# Mutating a minibinder against the UPF0225 protein Snas_3208

The target was the UPF0225 protein Snas_3208 from Actinomycetes, and the binder was a 90-residue minibinder. Every structure and every effect on binding described here came from computation, not from experiment.

Target sequence: MSPALTDCPCGSGDGFDACCGRLHAGGNAATAEALMRSRYSAFATGDAAYLLRTWHASTRPRRLDLDAATTWTRLEIVAVSEGSLFHREGTVTFAAHHVRGGRVGVQRETSRFVREADQWFYVDGVG

Starting design: MSDLLSSSERERRARENLERFREAVAILRRALARAPSVRERRAIVRELAGDFARLKREWLAGMRDEEDRRRLLRLWAIALRAFRRVLQEQ

Predicted complex (target, then binder):
């Protein structure tokens, strides 16, 4: 059972249109965690343009080639530090589960985020 | 540990926190105004209400000046009314 329009890929428990889909359609993430979840959903759906436009200009690559052989299956938020409207910076530590070539794997990262002019941007990974 | 700060350092921190709270309320109001539906406004409240309540409580506890405390509570009242309005929509 895979209710694509009902469940957001990020695992929030909300439907995609009310969760990450809202942000993909032009809404602003209110927190660094919300942005991180929306970027995960963009990786899962192959939306490189969304990833680039939410990438901070200081670290944004000129081009982003997504790995079509990787299927992202589950996101786990491990820890969040700062990243609310009361902060200008934040981090999110996560574990993203995937299947590639029939093999299960997990990618763990602590991602840094900054807020400029009411918008959160991804900066880079710090372990 | 911040309880070891001098009186003037506590006052500076309180004013910085008031400015951060004022800014956050302004951003909250703009985000709610931009949201086109009740569902989207509820998502915003779900993301933010806990942080507003927690920091209001924590920052109020660190404020000794009565006028600063009143200013924080007025800002909190603005945020709280916005949250309640959204939660009372259909």
């Amino acid at each position: 059972m895979s209710p694509a329009l009902t469940d957001c890929p990020c695992g929030s428990g909300d439907g995609f249109d009310a969760c990450c889909g809202r942000l993909h359609a032009g809404g602003n993430a209110a927190t660094a965690e919300a942005l991180m979840r929306s970027r995960y959903s963009a990786f899962a759906t192959g939306d490189a343009a969304y990833l680039l436009r939410t990438w901070h200009a200081s670290t944004r690559p000129r081009r982003l080639d997504l790995d079509a052989a990787t299927t992202w299956t589950r996101l786990e938020i491990v820890a969040v530090s700062e990243g609310s409207l009361f902060h200008r910076e934040g981090t999110v530590t996560f574990a993203a589960h995937h299947v590639r070539g029939g093999r299960v794997g997990v990618q763990r990262e602590t991602s840094r985020f900054v807020r400029e002019a009411d918008q959160w941007f991804y900066v880079d990974g710090v372990g | 540990m911040s309880d070891l700060l001098s009186s003037s350092e506590r006052e500076r921190r309180a004013r910085e926190n008031l400015e951060r709270f004022r800014e956050a309320v302004a951003i909250l109001r703009r985000a709610l105004a931009r949201a086109p539906s009740v569902r989207e406004r509820r998502a915003i409240v779900r993301e933010l209400a806990g942080d507003f309540a927690r920091l209001k409580r924590e920052w109020l506890a660190g404020m000794r000046d009565e006028e600063d405390r009143r200013r924080l509570l007025r800002l909190w009242a603005i945020a709280l009314r916005a949250f309640r309005r959204v939660l009372q929509e259909q």

The starting design met the target with two helices. Binder residues F21, A24 and I27 on helix 1 and L48, F52, L55 and W59 on helix 2 gathered around a target loop carrying the hydrophobic pair L85 and F86. Elsewhere, binder R30, R46 and E47 formed salt bridges with target D118, D14 and R22, respectively, while binder R39 lay against target A18 and binder E40 against target R22. Each mutation was made in the best design so far, called the baseline.

1. W59L shrank a helix 2 tryptophan that rested against target F86. Compared with the baseline, it was predicted to reduce affinity, and W59 was kept. The mutant could not be placed reliably on the target. Leucine probably lacked the broad surface that tryptophan offered the phenyl ring.

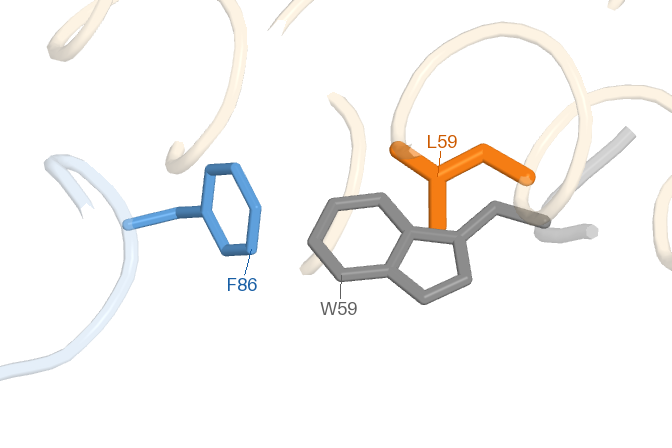
W59L beside target F86, with the old side chain in gray, the new one in orange and the target residue in blue. The close-ups each come from a single predicted structure, whose polar contacts are dashed; the text goes by what most predictions agree on, which may be fewer bonds.

2. R30W put an aromatic ring on helix 1 in place of the arginine that paired with target D118. The resulting design was modelled as a looser binder than the baseline and was set aside. Its position on the target was uncertain, but tryptophan cannot form a salt bridge, which suggested a cause.

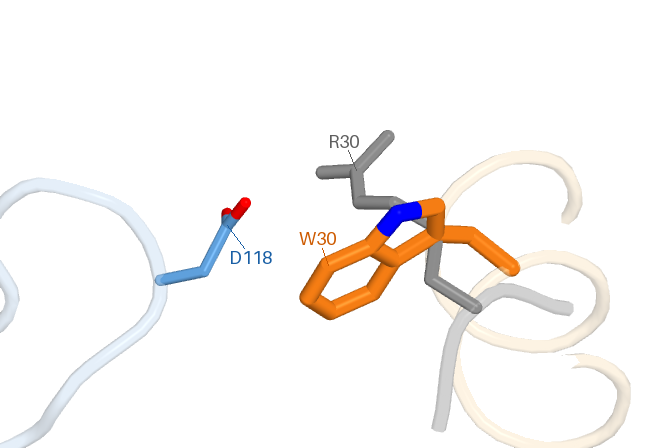
R30W shown with target D118.

3. R30E reversed the charge of the same partner of target D118. The binder was expected to bind worse, so R30 stayed. No dependable arrangement of the complex emerged. An acid facing another acid would plausibly have turned attraction into repulsion.

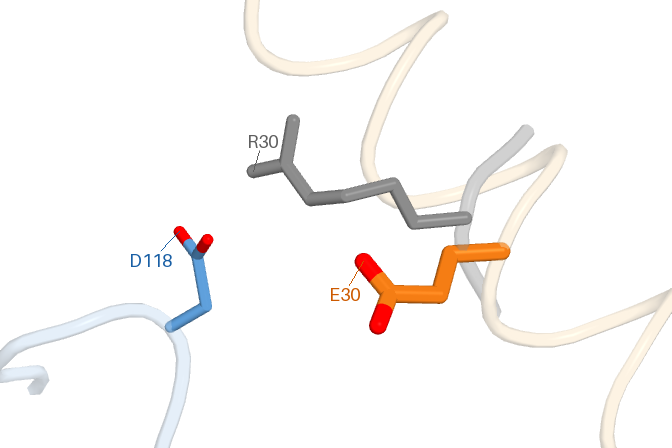
R30E shown with target D118.

4. E47D shortened the helix 2 glutamate that formed a salt bridge with target R22. It was predicted to roughly preserve affinity and was not adopted. Aspartate kept the bridge, while binder R46 now lay close to the like charge of target R22. Either acid apparently served in this setting.

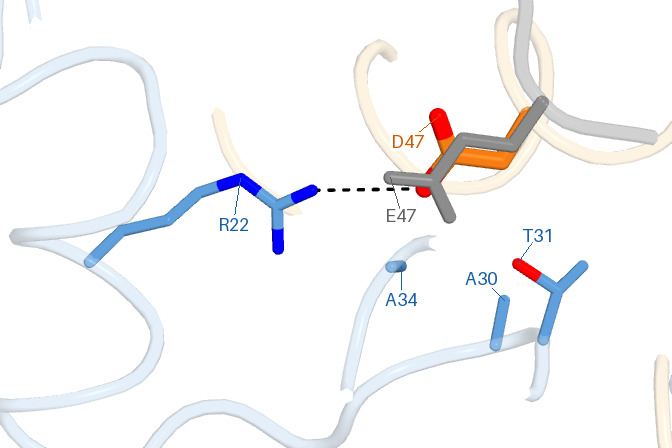
E47D among target R22, A30, T31 and A34.

5. D51L replaced a helix 2 aspartate that only grazed target S84 and F86. The result was a looser binder in the prediction, and D51 was retained. With no trustworthy placement for the mutant and so little contact beforehand, the contacts did not explain the loss.

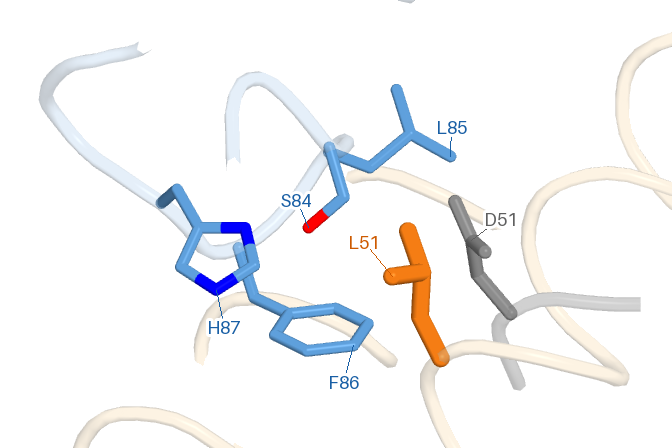
D51L beside target S84, L85, F86 and H87.

6. A24M enlarged a helix 1 alanine that sat against target L85 and F86. Computed binding ended up worse, and the baseline stood. The model found no convincing fit for the complex. Alanine's methyl group may already have filled the available space, leaving none for methionine.

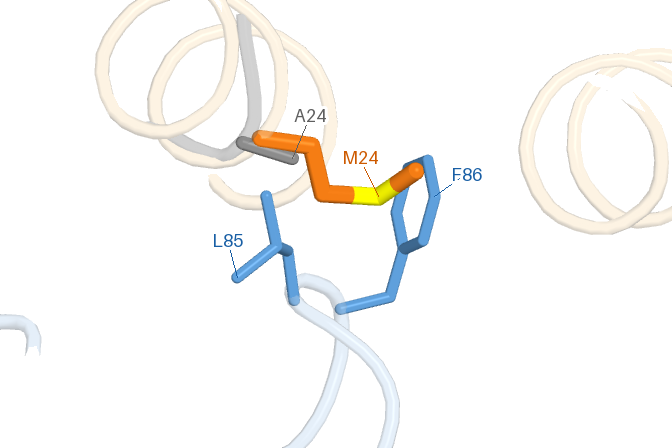
A24M laid onto the earlier design's pose, with target L85 and F86.

7. W59M exchanged the tryptophan touching target F86 for a flexible hydrophobic chain. It was predicted to reduce affinity and was discarded. The binding geometry was again unresolved. Since neither leucine nor methionine could stand in, binder position 59 seemed to need size or aromatic character beyond simple hydrophobicity.

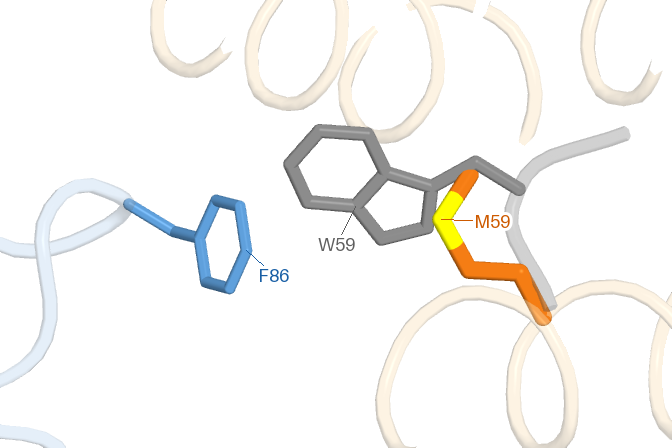
W59M beside target F86.

8. E40D shortened a helix 2 glutamate that lay against target R22. The resulting design was predicted to be a tighter binder and became the baseline. Binder D40 kept that contact and added a salt bridge to the same arginine. Because the charge was unchanged, the gain probably came from how the shorter, less flexible chain presented its carboxylate.

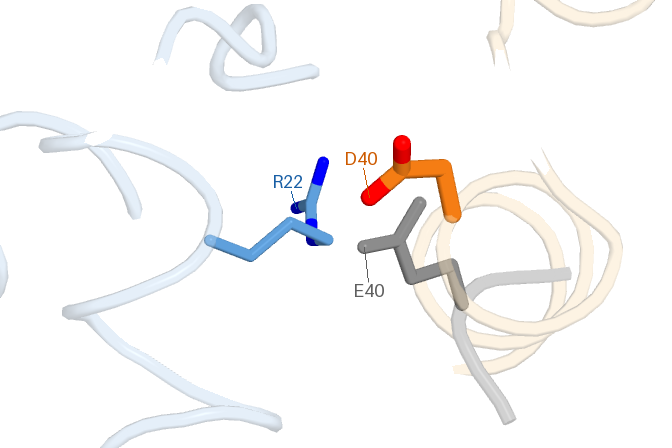
E40D shown with target R22.

9. A24M was tried again, now alongside binder D40, with the alanine still touching target L85 and F86. The binder was expected to bind worse, and the mutation was dropped. Once more it had no reliable placement, suggesting that the change on helix 2 had made no extra room here.

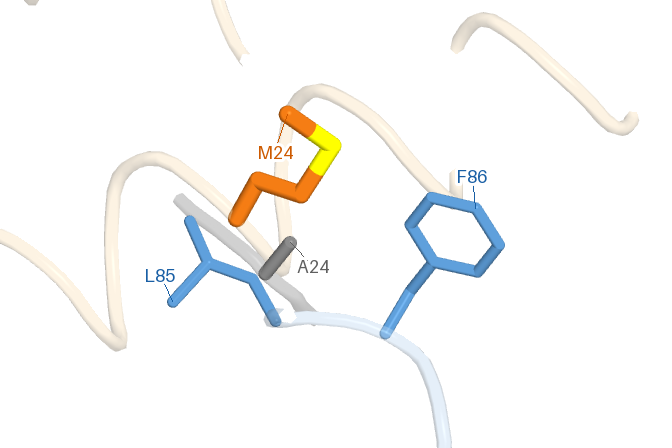
A24M beside target L85 and F86.

10. A24L put a branched side chain at that same contact with target L85 and F86. Compared with the baseline, it was predicted to reduce affinity sharply, so A24 remained. No credible bound arrangement was found. Crowding would account for both substitutions, with leucine perhaps less able than methionine to bend away.

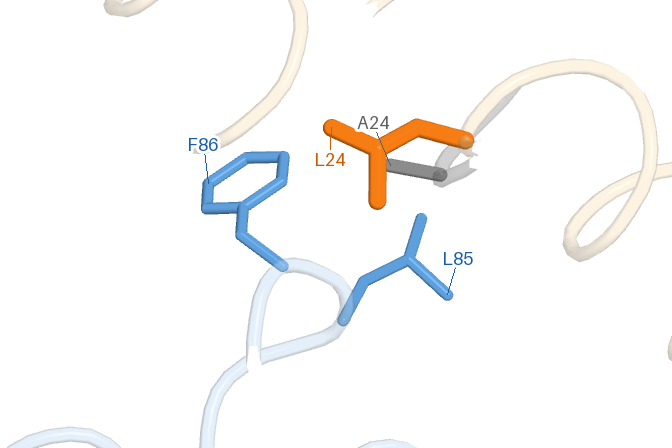
A24L beside target L85 and F86.

11. L28Y replaced a helix 1 leucine that just brushed target L85. The design was modelled as a far looser binder and was rejected. Its contacts could not be assigned with confidence. Tyrosine may have been too bulky for the interface or for the binder's own packing, since light contact need not mean spare room.

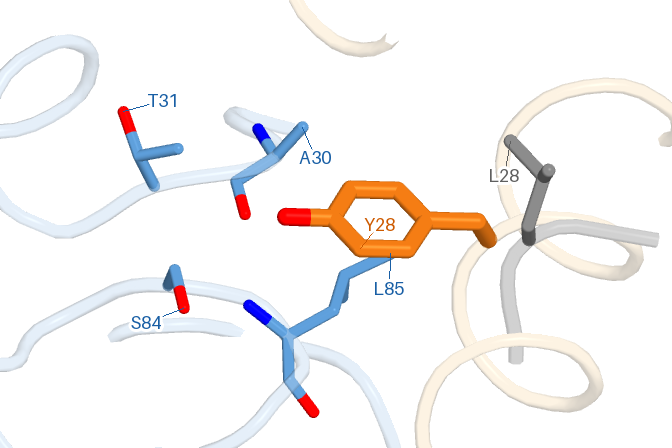
L28Y laid onto the earlier design's pose, with target A30, T31, S84 and L85.

12. A43Y added a large ring on helix 2, where alanine touched target R22. Predicted binding ended up about as good as before, and the baseline was unchanged. Tyrosine reached target L23 as well as R22, but binder E47 lost its salt bridge to target R22 and its packing against target A30. The gain and the losses appeared to cancel.

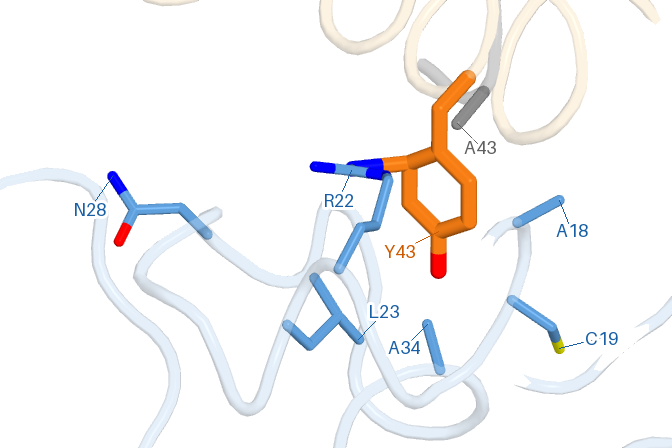
A43Y among target A18, C19, R22, L23, N28 and A34.

13. R46P removed a helix 2 arginine that, in this baseline, made only glancing contact with target D14 and A18. It was predicted to leave affinity about the same and was not carried forward. Proline made no lasting target contact. The arginine seemingly contributed little by this stage, and proline's usual tendency to disrupt helices brought no evident penalty.

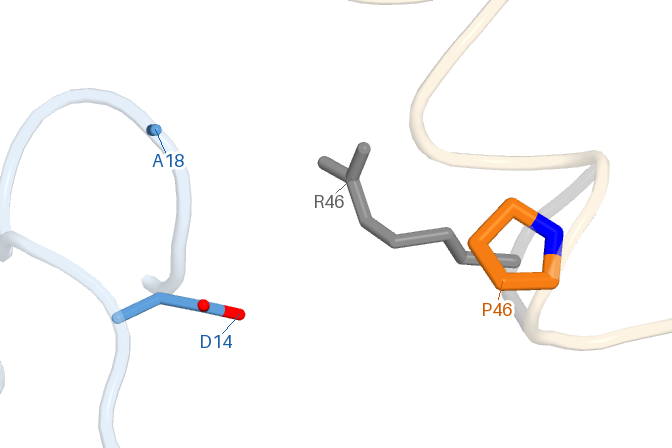
R46P shown with target D14 and A18.

14. R30K substituted another positive residue for the arginine paired with target D118. The computed result was a looser binder, and R30 was kept. Lysine still formed the salt bridge, so the contacts alone did not explain the drop. Taken with the tryptophan and glutamate results, it suggested a preference for the reach and hydrogen-bonding geometry of arginine's guanidinium group.

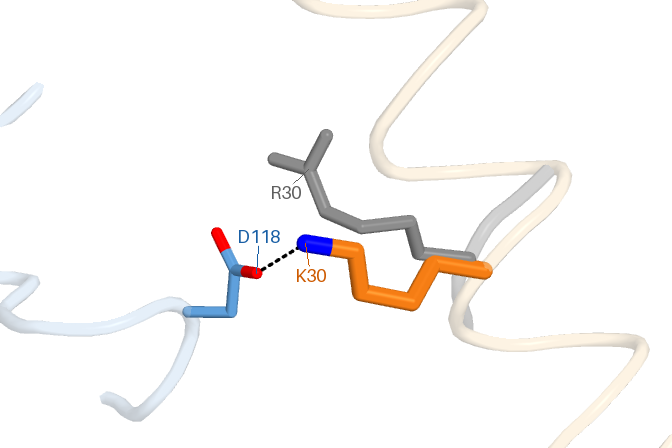
R30K shown with target D118.

15. F52L took the ring from a helix 2 residue packed against target F86. The binder was expected to bind worse, so F52 stayed. The mutant had no well-defined position on the target. As at binder position 59, an aromatic face probably suited the target's phenylalanine better than a smaller aliphatic group.

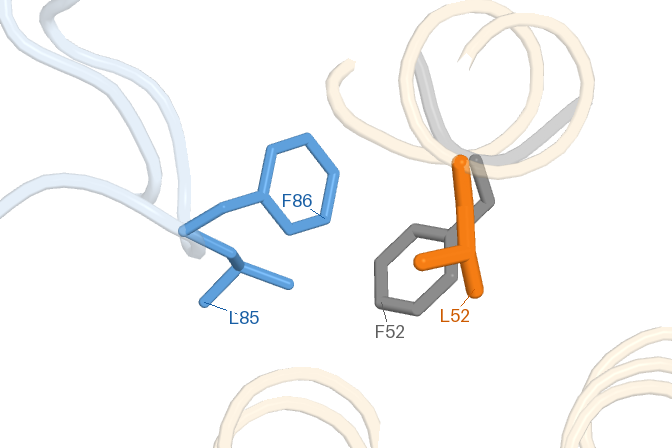
F52L beside target L85 and F86.

16. L48T put a smaller, partly polar residue on helix 2, where leucine contacted target A30 and L85. It was predicted to enhance affinity greatly and joined D40 in the baseline. Threonine touched only target L85, but binder L28 now packed against that leucine too, and binder D51 against target F86. Removing bulk may have let both helices settle closer to the loop.

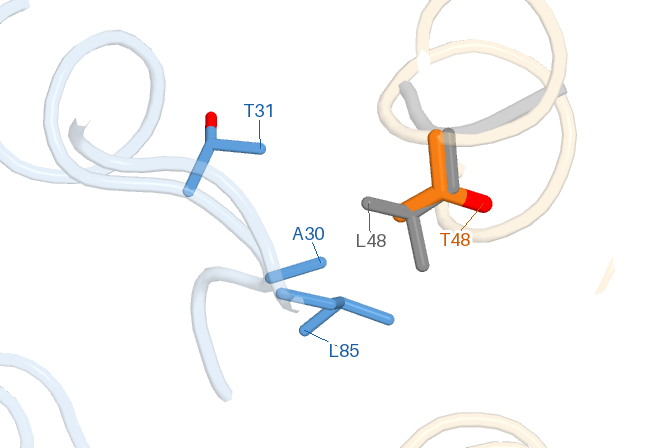
L48T among target A30, T31 and L85.

17. E47L replaced the glutamate that now bridged to target R22, lay against target A30 and hydrogen-bonded to that alanine's backbone. The design was modelled as a looser binder and was set aside. Leucine kept only the packing on target A30, and binder D51 lost its contact with target S84. Given that aspartate had been tolerated earlier, the missing carboxylate was the likely cause.

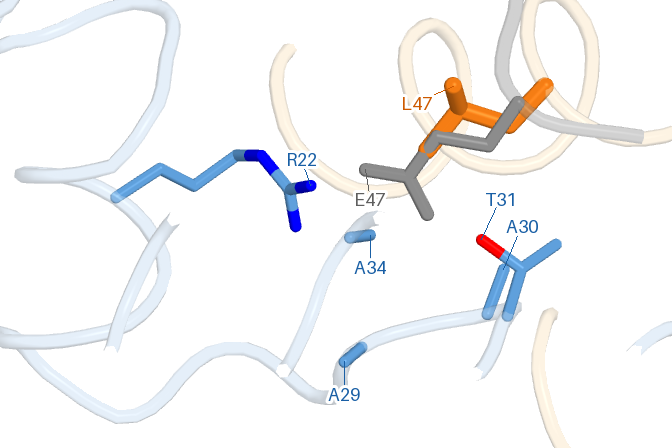
E47L among target R22, A29, A30, T31 and A34.

18. D40E restored the original glutamate where aspartate both touched target R22 and formed a salt bridge with it. Predicted binding ended up worse, and D40 was retained. Glutamate made both interactions this time, so the mere presence of a bridge could not explain aspartate's advantage. Better geometry or lower flexibility remained a plausible reason.

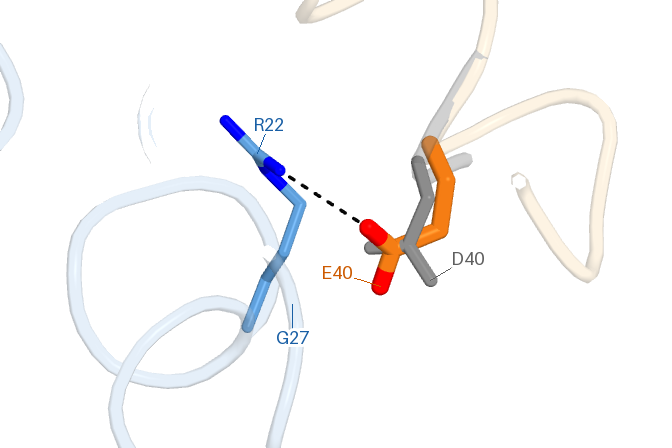
D40E shown with target R22 and G27.

19. A31L enlarged a helix 1 alanine that had no consistent contact with the target. Compared with the baseline, it was predicted to enhance affinity, and it was adopted. Leucine reached target N28, A30 and L85. It probably filled unused space and extended the hydrophobic patch between the two target loops.

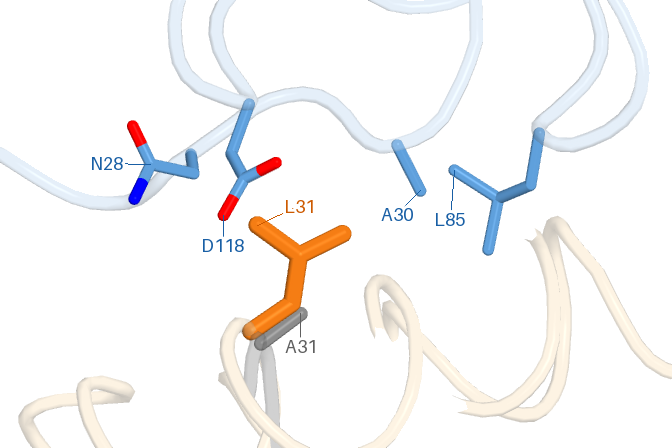
A31L among target N28, A30, L85 and D118.

The best design overall carried A31L/E40D/L48T. It was predicted to bind far better than the starting design, and its interface was modelled with confidence.

Final design: MSDLLSSSERERRARENLERFREAVAILRRLLARAPSVRDRRAIVRETAGDFARLKREWLAGMRDEEDRRRLLRLWAIALRAFRRVLQEQ

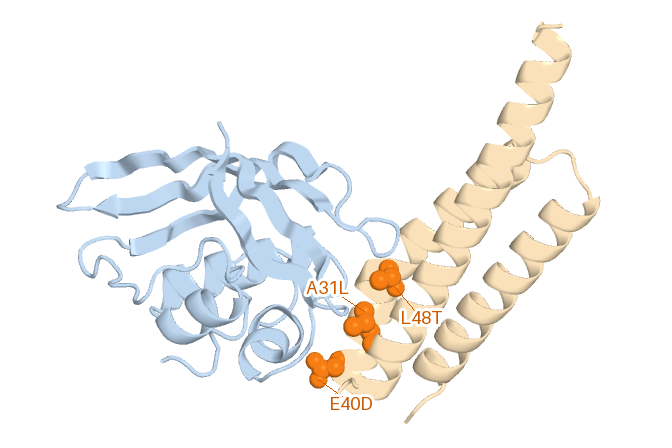
The whole final complex, with the target in pale blue, the binder in pale orange and the side chains of A31L/E40D/L48T as orange spheres.

The predictions favored a binder that enclosed target L85 and F86 in a closely fitted, mostly hydrophobic surface. Target F86 was met by the aromatic binder residues F21, F52 and W59, along with A24, D51 and L55, while binder R20 hydrogen-bonded to its backbone. Target L85 was met by binder A24, I27, L28, L31, T48 and F52. The preferred size depended on the binder position: alanine at 24, threonine at 48, leucine at 28 and 31, and aromatic rings at 52 and 59.

Around this patch, the predictions favored complementary charges. Target R22 was best served by aspartate at binder position 40 and an acid at 47. Target D118 was best served by arginine at binder position 30, and it also paired with binder R34 in the final model. The mutations tried at binder positions 43 and 46 offered no predicted benefit. The changes to avoid in the binder were added bulk at 24 or 28, loss of the rings at 52 or 59, leucine in place of the acids at 47 or 51, and replacement of R30, even by lysine.